# Minibinder design review: a Pseudomonas syringae LysR protein

The target was the substrate-binding region of a LysR regulatory protein from the Pseudomonas syringae group.

Target sequence: MAVEKLVPQLGAFRAMHPGIVLRLLGDHQYSSLSSCQSDLCIRFSRPVESGIVARRIGTASFSFYCARFYLEERHPEHYEFIAYDNELMSDSQNGWLRNIVGERPFVLEAKTVELQIRAAETGVGIALLPSFAVEANSRLCRVELSAPLEVDVWLGVHEDLRAVASIQAAMNYVESCYR

Starting binder: MDRSPYRVRLSEERRPDPSGRSIYTDTISLNGRPIIERSYRDPEADSPEAFARFVRAALDLVAAYAEARRQ

Predicted starting complex, target first:
């Protein structure tokens, strides 16, 4: 519930803070050989990197989704899955996922929720997605493979940026969306 | 843990453009090596059909590679 308030407001956030790069579920807009290039990041596990200040801002509910047509001619033992980069999920979350999926294959990896959604829309497989990101998406339907996975949502910032006024304002704005 | 010998990854890179817009490059890699790429400037004009063809072409290449390795 609380996380669902952030997604509709991302447009407003970007308008108010155009110089701040907000990354949902890791780096999806800019890739370099170096570390994170974002001012603020939102993750589904506690950031453990040195120099990152993080606080829990809410929860998200993950379920399995695929293109509406994917299920029409496919037996569940022939389901194929789209995986996240393992570095973004905890060991327990990965264990849970593997228990549900079983021996069925992961046919594609994608780092971000956005890429997962785009891939799932093509009908290449089933993605594990936060409900807040897909509730308005008519191209995807939920697949009943499990109860939802509930995860904590974390807001992180590099400690060198913590005192910057615009960053402080953006952090307060994002956190208020989850209260 | 995923132990598949064929790790297929979809990634997207955004590069700044002097005009103030961005160039997006989608890359599909097999075991860390790029096998197919595409680029575009206007993500709102990006066709879902073109994206689907891009992804399927890459998966077809992976399947062909895997079959050849089994020979």
């Amino acid at each position: 519930m609380a996380v669902e308030k952030l997604v509709p407001q991302l447009g407003a956030f970007r308008a108010m803070h155009p110089g701040i790069v907000l990354r949902l579920l890791g780096d999806h807009q800019y890739s370099s050989l170096s570390s994170c290039q974002s001012d603020l990041c939102i993750r589904f596990s506690r950031p453990v990197e040195s120099g990152i200040v993080a606080r829990r801002i809410g929860t998200a509910s993950f379920s399995f989704y695929c293109a509406r047509f994917y299920l029409e001619e496919r037996h569940p033992e022939h389901y194929e899955f789209i995986a996240y980069d393992n570095e973004l999920m905890s060991d327990s979350q990965n264990g849970w996922l593997r228990n549900i999926v079983g021996e069925r294959p992961f046919v594609l990896e994608a780092k971000t929720v956005e890429l997962q959604i785009r891939a799932a829309e093509t009908g290449v497989g089933i993605a594990l997605l936060p409900s807040f990101a897909v509730e308005a998406n008519s191209r995807l339907c939920r697949v009943e493979l499990s109860a939802p996975l509930e995860v904590d949502v974390w807001l992180g910032v590099h400690e060198d940026l913590r005192a910057v006024a615009s960053i402080q304002a953006a952090m307060n704005y994002v956190e208020s969306c989850y209260r | 843990m995923d132990r598949s010998p064929y790790r297929v990854r979809l990634s997207e890179e955004r590069r700044p453009d002097p005009s103030g817009r961005s160039i997006y490059t989608d890359t599909i890699s097999l075991n860390g090596r790029p096998i197919i790429e595409r680029s575009y400037r206007d993500p709102e004009a990006d066709s879902p059909e073109a994206f689907a063809r891009f992804v399927r072409a890459a998966l077809d290449l992976v399947a062909a590679y895997a079959e050849a390795r089994r020979q």

All structures and outcomes here are computed predictions, and none has been tested experimentally.

## 1. V55L

With V55L, predicted binding stayed about level. On the binder's helix, V55 had packed against the target's V124. The longer leucine also reached L108, A119 and T122, but the pose shifted and the binder's R56 lost its hydrogen bond to the backbone of T122. The wider hydrophobic contact may have been offset by that rearrangement. The starting design remained the current lead.

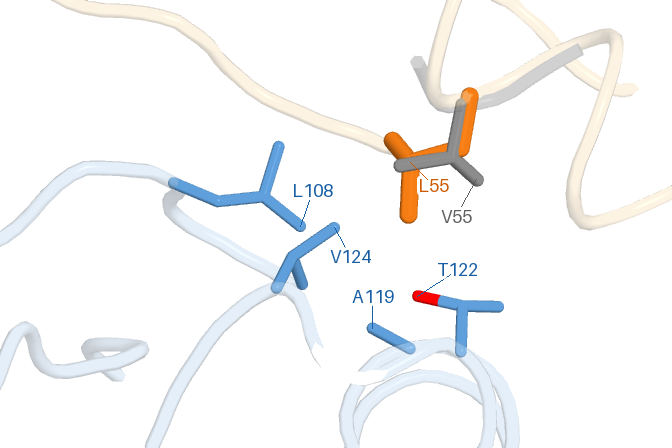
V55L beside target L108, A119, T122 and V124, with the old side chain in gray, the new one in orange and the target's residues in blue. Throughout, dashed lines are the polar contacts of just the one model drawn; the text counts only contacts that most of the models share.

## 2. S11T and D26Y

Introduced together, S11T and D26Y greatly tightened predicted binding. Position 11, on the binder's first strand, only grazed the target's L115 as either serine or threonine. On the second strand, D26 had scarcely reached the target's R118, whereas Y26 packed on L115 and hydrogen-bonded to R118. Tyrosine suits such a spot, offering a ring to the leucine and a hydroxyl to the arginine.

The pose shifted, removing an unfavorable approach of the binder's R38 to R118, along with the salt bridge from binder E12 to R118 and the hydrogen bond from R56 to T122. The contacts suggested Y26 as the main contributor, but neither swap was tested alone. Both were carried forward in the current lead.

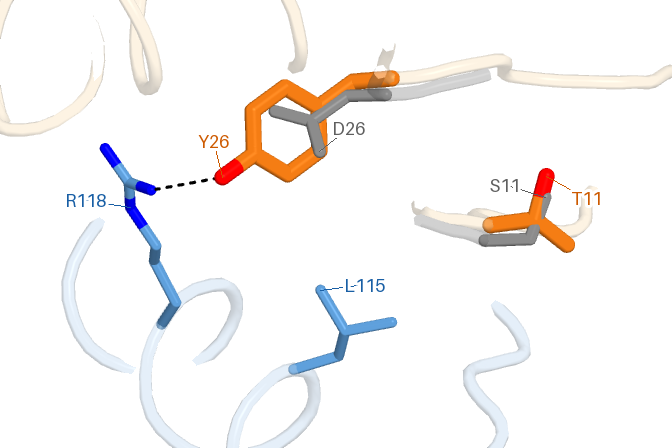
D26Y and S11T with target L115 and R118.

## 3. F51I

The outcome of F51I was a large predicted loss of binding. F51, on the binder's helix, had packed against the target's R118 and T122. With isoleucine there, the complex could not be modelled reliably. Since isoleucine is also hydrophobic, the site probably depended on the reach and flat face of the ring. F51 was retained.

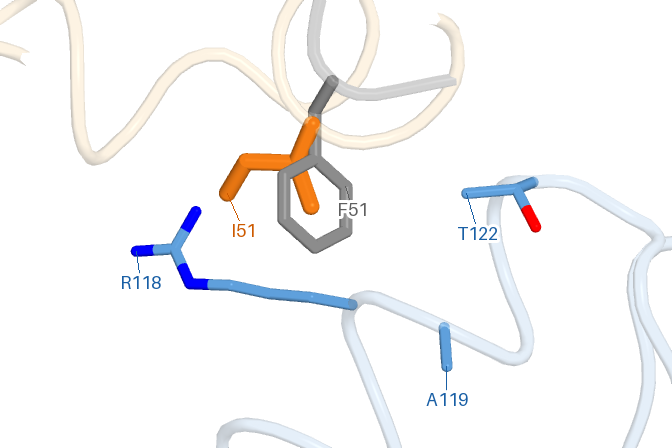
F51I with target R118, A119 and T122.

## 4. F51E

For F51E, the prediction was a steep fall in affinity. Glutamate might in principle have paired with the target's R118, but no dependable binding mode emerged. A possible charge pair seemed a poor substitute for phenylalanine's packing on R118 and T122, and the swap was dropped.

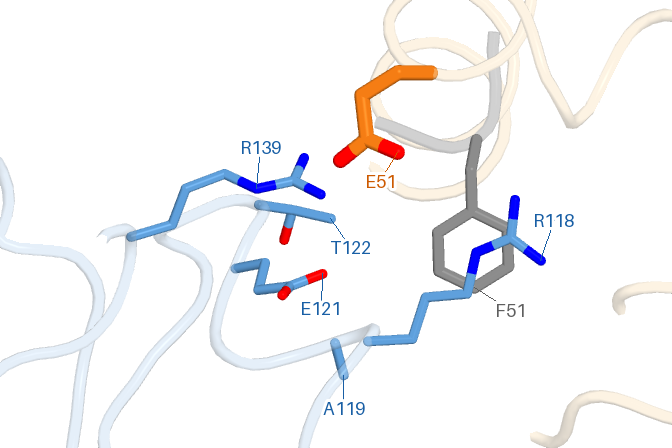
F51E laid onto the earlier design's pose, with target R118, A119, E121, T122 and R139.

## 5. R9T

Given R9T, modelled binding held roughly steady. R9, on the binder's first strand, had packed on the target's D85 and E109 and formed a salt bridge with D85. Threonine kept only the packing on E109. The salt bridge therefore appeared dispensable, at least with a replacement well suited to a strand. The current lead kept R9.

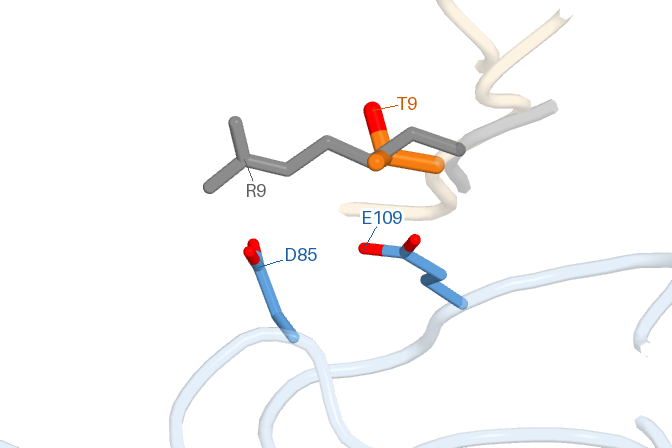
R9T with target D85 and E109.

## 6. R7E

Placed in the current lead, R7E sharply loosened predicted binding. R7, in the loop just before the binder's first strand, had formed a salt bridge with the target's E109. Glutamate made no lasting contact, and new packing between the binder's M1 and the target's F106 did not compensate. The charge reversal probably turned attraction to E109 into repulsion. R7 stayed.

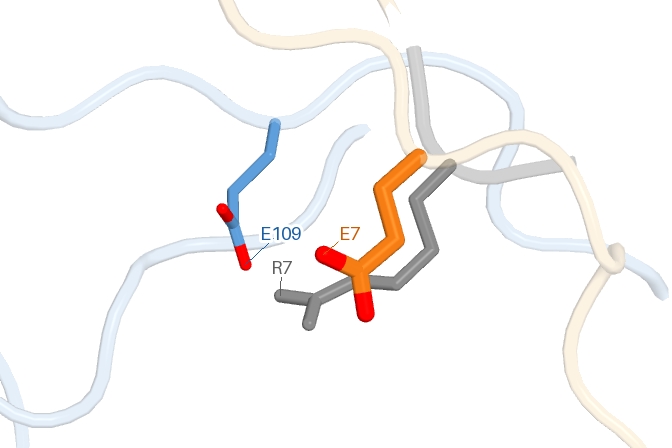
R7E with target E109.

## 7. L10H

The result of L10H was a major loss of computed binding. L10, on the binder's first strand, had packed on the target's L108, A110 and L115 while its backbone hydrogen-bonded to that of E109. The histidine variant could not be placed on the target with confidence. A polar ring likely fitted this hydrophobic patch badly and may have disturbed the strand pairing too. The swap was discarded.

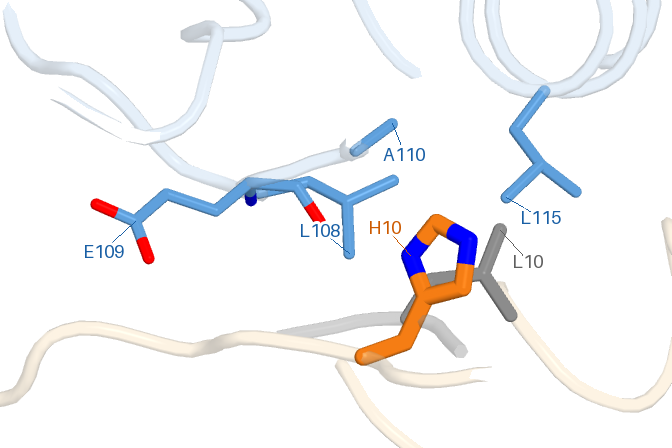
L10H with target L108, E109, A110 and L115.

## 8. F51D

For F51D, the predicted outcome was much lower affinity. As with isoleucine and glutamate, no trustworthy pose was found. Aspartate is short and charged, so it presumably could not cover the surface of target R118 and T122 on which the binder's ring had rested. The current lead was unchanged.

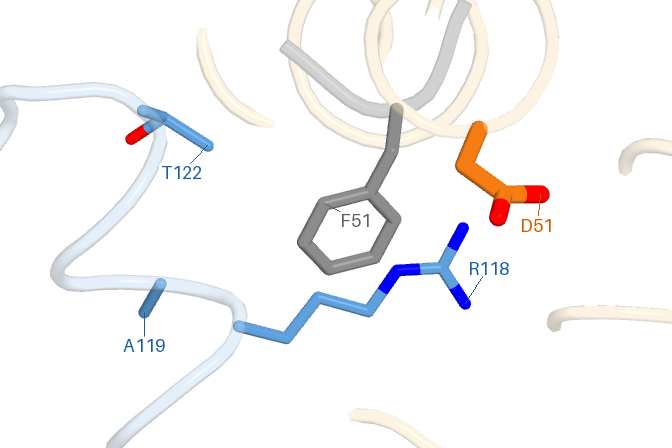
F51D laid onto the earlier design's pose, with target R118, A119 and T122.

## 9. R9T and V55L

With R9T and V55L combined, predicted binding dropped. The binder's T9 again kept the target's E109 and lost D85, while L55 extended the contact from V124 to L108, A119 and T122. The binder's R56 also regained its hydrogen bond to the T122 backbone.

R9T alone had been neutral in this same design, which pointed to the leucine or the combination as the cause. V55L had been neutral only in the starting design, and the contacts did not explain the decline. Neither swap was kept.

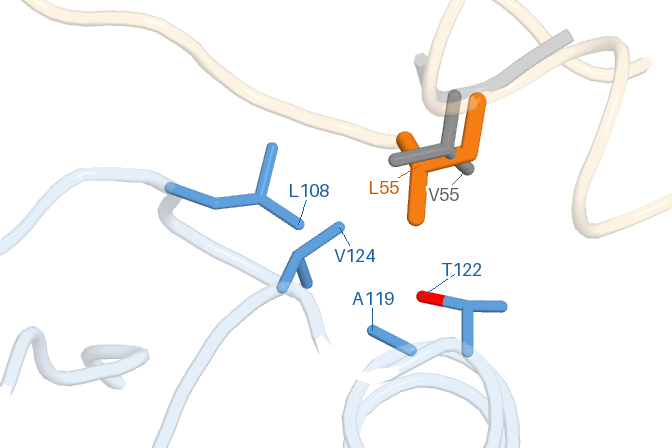
V55L with target L108, A119, T122 and V124.

## 10. V8E and R9K

Built into the current lead, V8E and R9K severely weakened predicted binding. On the binder's first strand, V8 had packed on the target's L108 and made a backbone hydrogen bond with E109, while R9 had engaged D85 and E109. The variant yielded no credible pose. Lysine preserved the charge at a position that had tolerated threonine, so placing glutamate by L108 and the acidic E109 was the likelier problem, though no variant separated the two. Both were dropped.

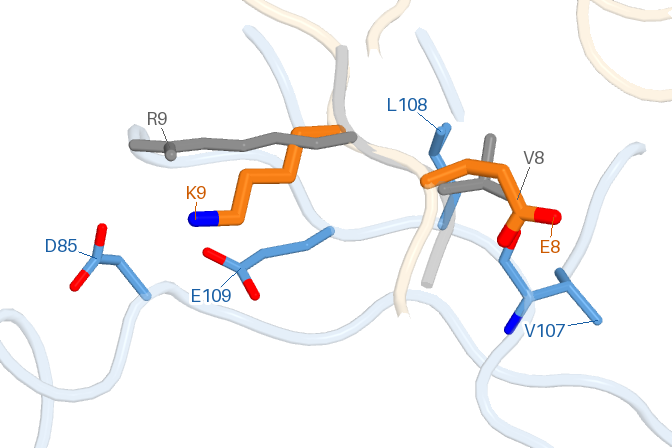
R9K and V8E with target D85, V107, L108 and E109.

## 11. R56H

The outcome of R56H was a predicted gain in binding. In the current lead, R56 on the binder's helix had only brushed the target's T122, G123 and V124. Histidine hydrogen-bonded to the backbone of T122 and packed on V124. Its compact ring probably settled at the end of this target helix more readily than a long, flexible arginine. H56 joined T11 and Y26 in the current lead.

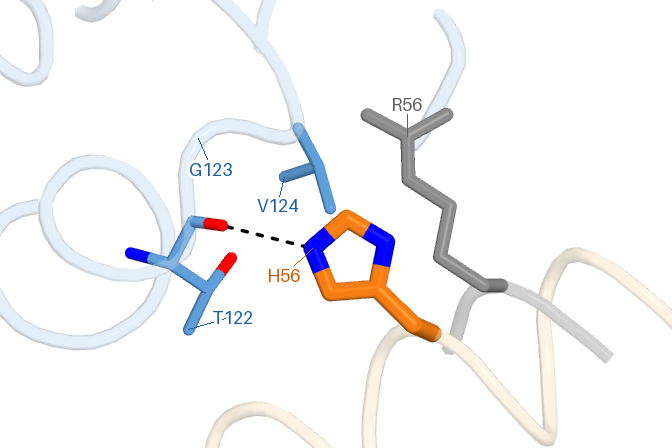
R56H with target T122, G123 and V124.

## 12. V55L

For V55L alongside H56, the prediction was a loss of affinity. The binder's V55 had packed on the target's T122 and V124; leucine reached L108, A119 and V124, and the pose moved. The binder's D46 lost its salt bridge to the target's R118, while the backbone of binder A45 gained a hydrogen bond to that arginine. The extra bulk seemed to displace a helix that already fitted well. V55 was retained.

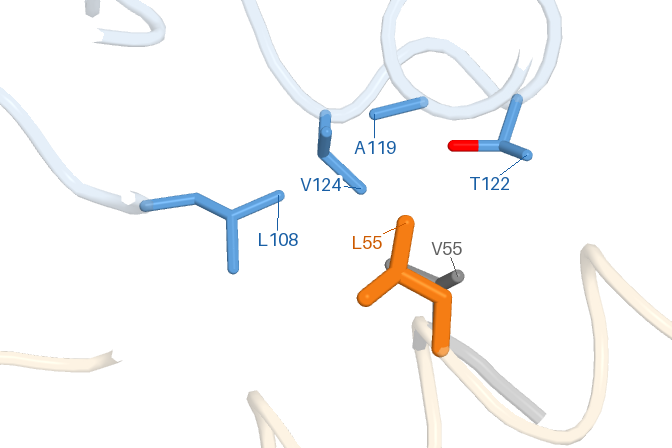
V55L with target L108, A119, T122 and V124.

## 13. Y40I

With Y40I, predicted binding rose. Y40, on the binder's third strand, had made only a glancing contact with the target's R118, and isoleucine made no consistent target contact. The contacts thus did not account for the gain. Isoleucine may have stabilized the binder's sheet or left more room around R118. The swap was carried into the current lead.

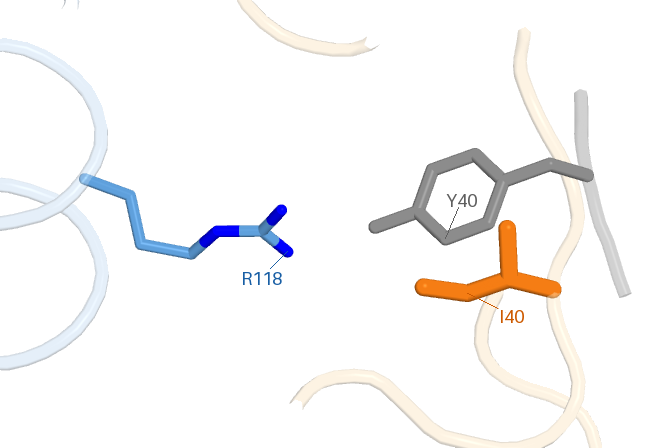
Y40I with target R118.

## 14. V55L

Added to the current lead, now carrying I40, V55L loosened modelled binding. The binder's V55 had packed on the target's T122 alone, whereas leucine touched L108, A119, T122 and V124 and again shifted the pose. Leucine had broadened the contact in every background without improving the prediction, suggesting that the seating of the helix mattered more than the added surface. Valine stayed.

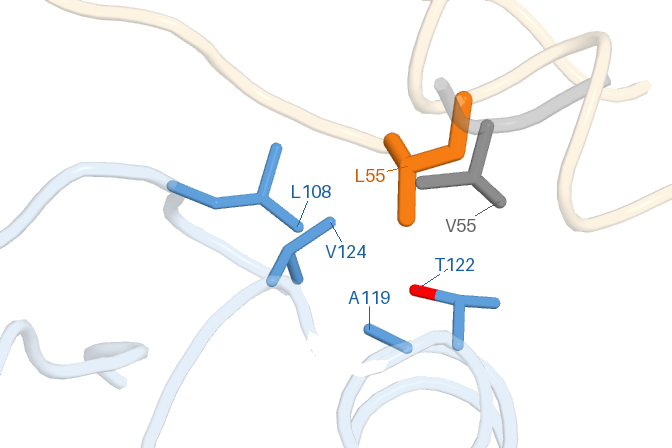
V55L with target L108, A119, T122 and V124.

## 15. E13K and F51Y

The outcome of E13K with F51Y was a large loss of predicted binding. E13, on the binder's first strand, had lain at the fringe of the target's Q37, while F51 had packed on R118 and T122. No reliable complex was obtained. Given the earlier sensitivity of position 51, the added hydroxyl may have lacked room or a partner, but the charge reversal at 13 could not be excluded. Neither swap was adopted.

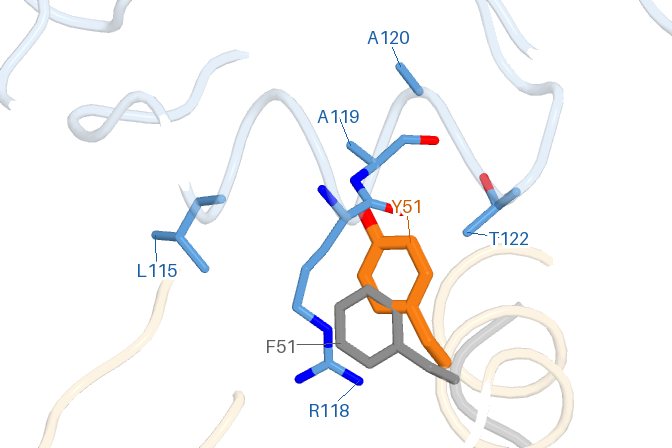
F51Y laid onto the earlier design's pose, with target L115, R118, A119, A120 and T122.

## 16. A64R

For A64R, the prediction was essentially unchanged affinity. Position 64 lay toward the far end of the binder's helix, and neither alanine nor arginine made a persistent contact with the target. The added charge apparently had nothing to act on. The current lead kept A64.

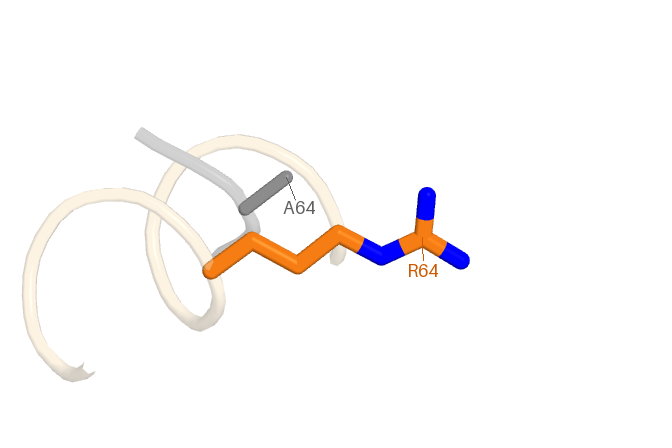
A64R, with no target residue close enough to be drawn.

## 17. R9G

Given R9G, computed binding fell. Glycine lost the salt bridge to the target's D85 and the packing on D85 and E109, leaving only faint contact with L108 and E109. The binder's R14 stopped packing on the target's V21 and came near the like-charged R23, while the binder's M1 picked up the target's R98. Threonine had given up the same salt bridge harmlessly, so the likelier causes were the lost E109 packing and a more flexible strand. R9 was kept.

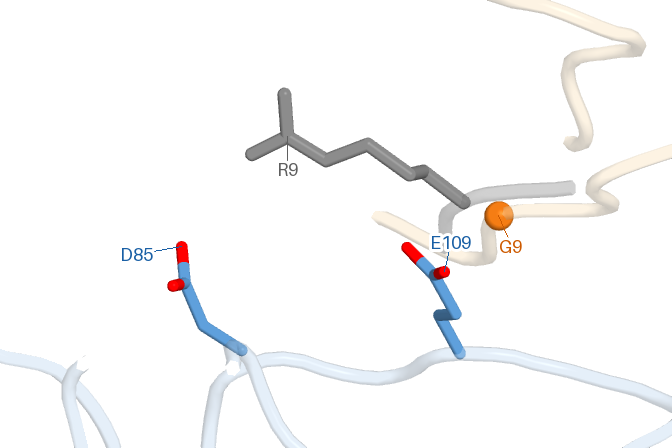
R9G with target D85 and E109.

## The best design

The best design came from trial 13 and carried S11T, D26Y, Y40I and R56H. It was predicted to bind far better than the starting design, with a confidently modelled interface.

Final binder: MDRSPYRVRLTEERRPDPSGRSIYTYTISLNGRPIIERSIRDPEADSPEAFARFVHAALDLVAAYAEARRQ

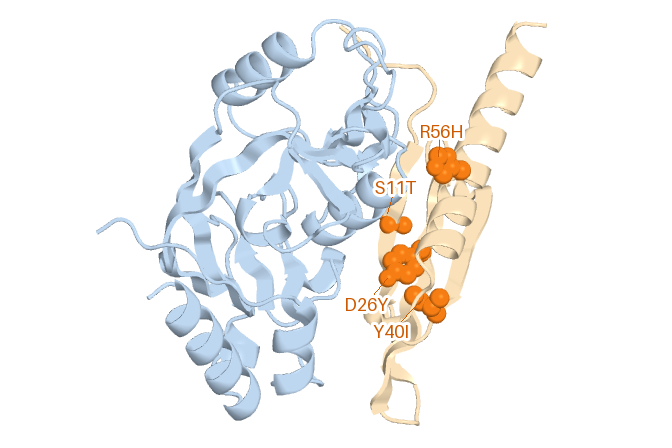
The whole final complex, with the target in pale blue, the binder in pale orange and the side chains that differ from the start as orange spheres.

## What the predictions favored

The predictions favored a binder strand paired with the backbone of the target's E109, with hydrophobic V8 on the target's L108 and L10 on L108 and L115. Binder position 7 needed a positive partner for E109, here arginine. Position 9 accepted arginine or threonine, both of which packed on E109. Farther along, the binder's E12 formed a salt bridge with the target's R23, and R14 contacted V21 and Q37, though neither was varied.

Around the target's helix, the preferred arrangement had the binder's F51 on R118 and T122, Y26 spanning L115 and R118 (introduced with T11), and D46 pairing with R118. A compact V55 rested on T122, and H56 bonded to the T122 backbone while packing on V124, with the untested A52 and L59 completing that face. Isoleucine was preferred to tyrosine at 40, without a steady target contact.

The predictions argued against a negative charge at binder position 7, glycine at 9, histidine at 10, leucine at 55 in the improved designs, and any tested replacement of F51. The evidence against F51Y and V8E was less direct, since each came with a second swap.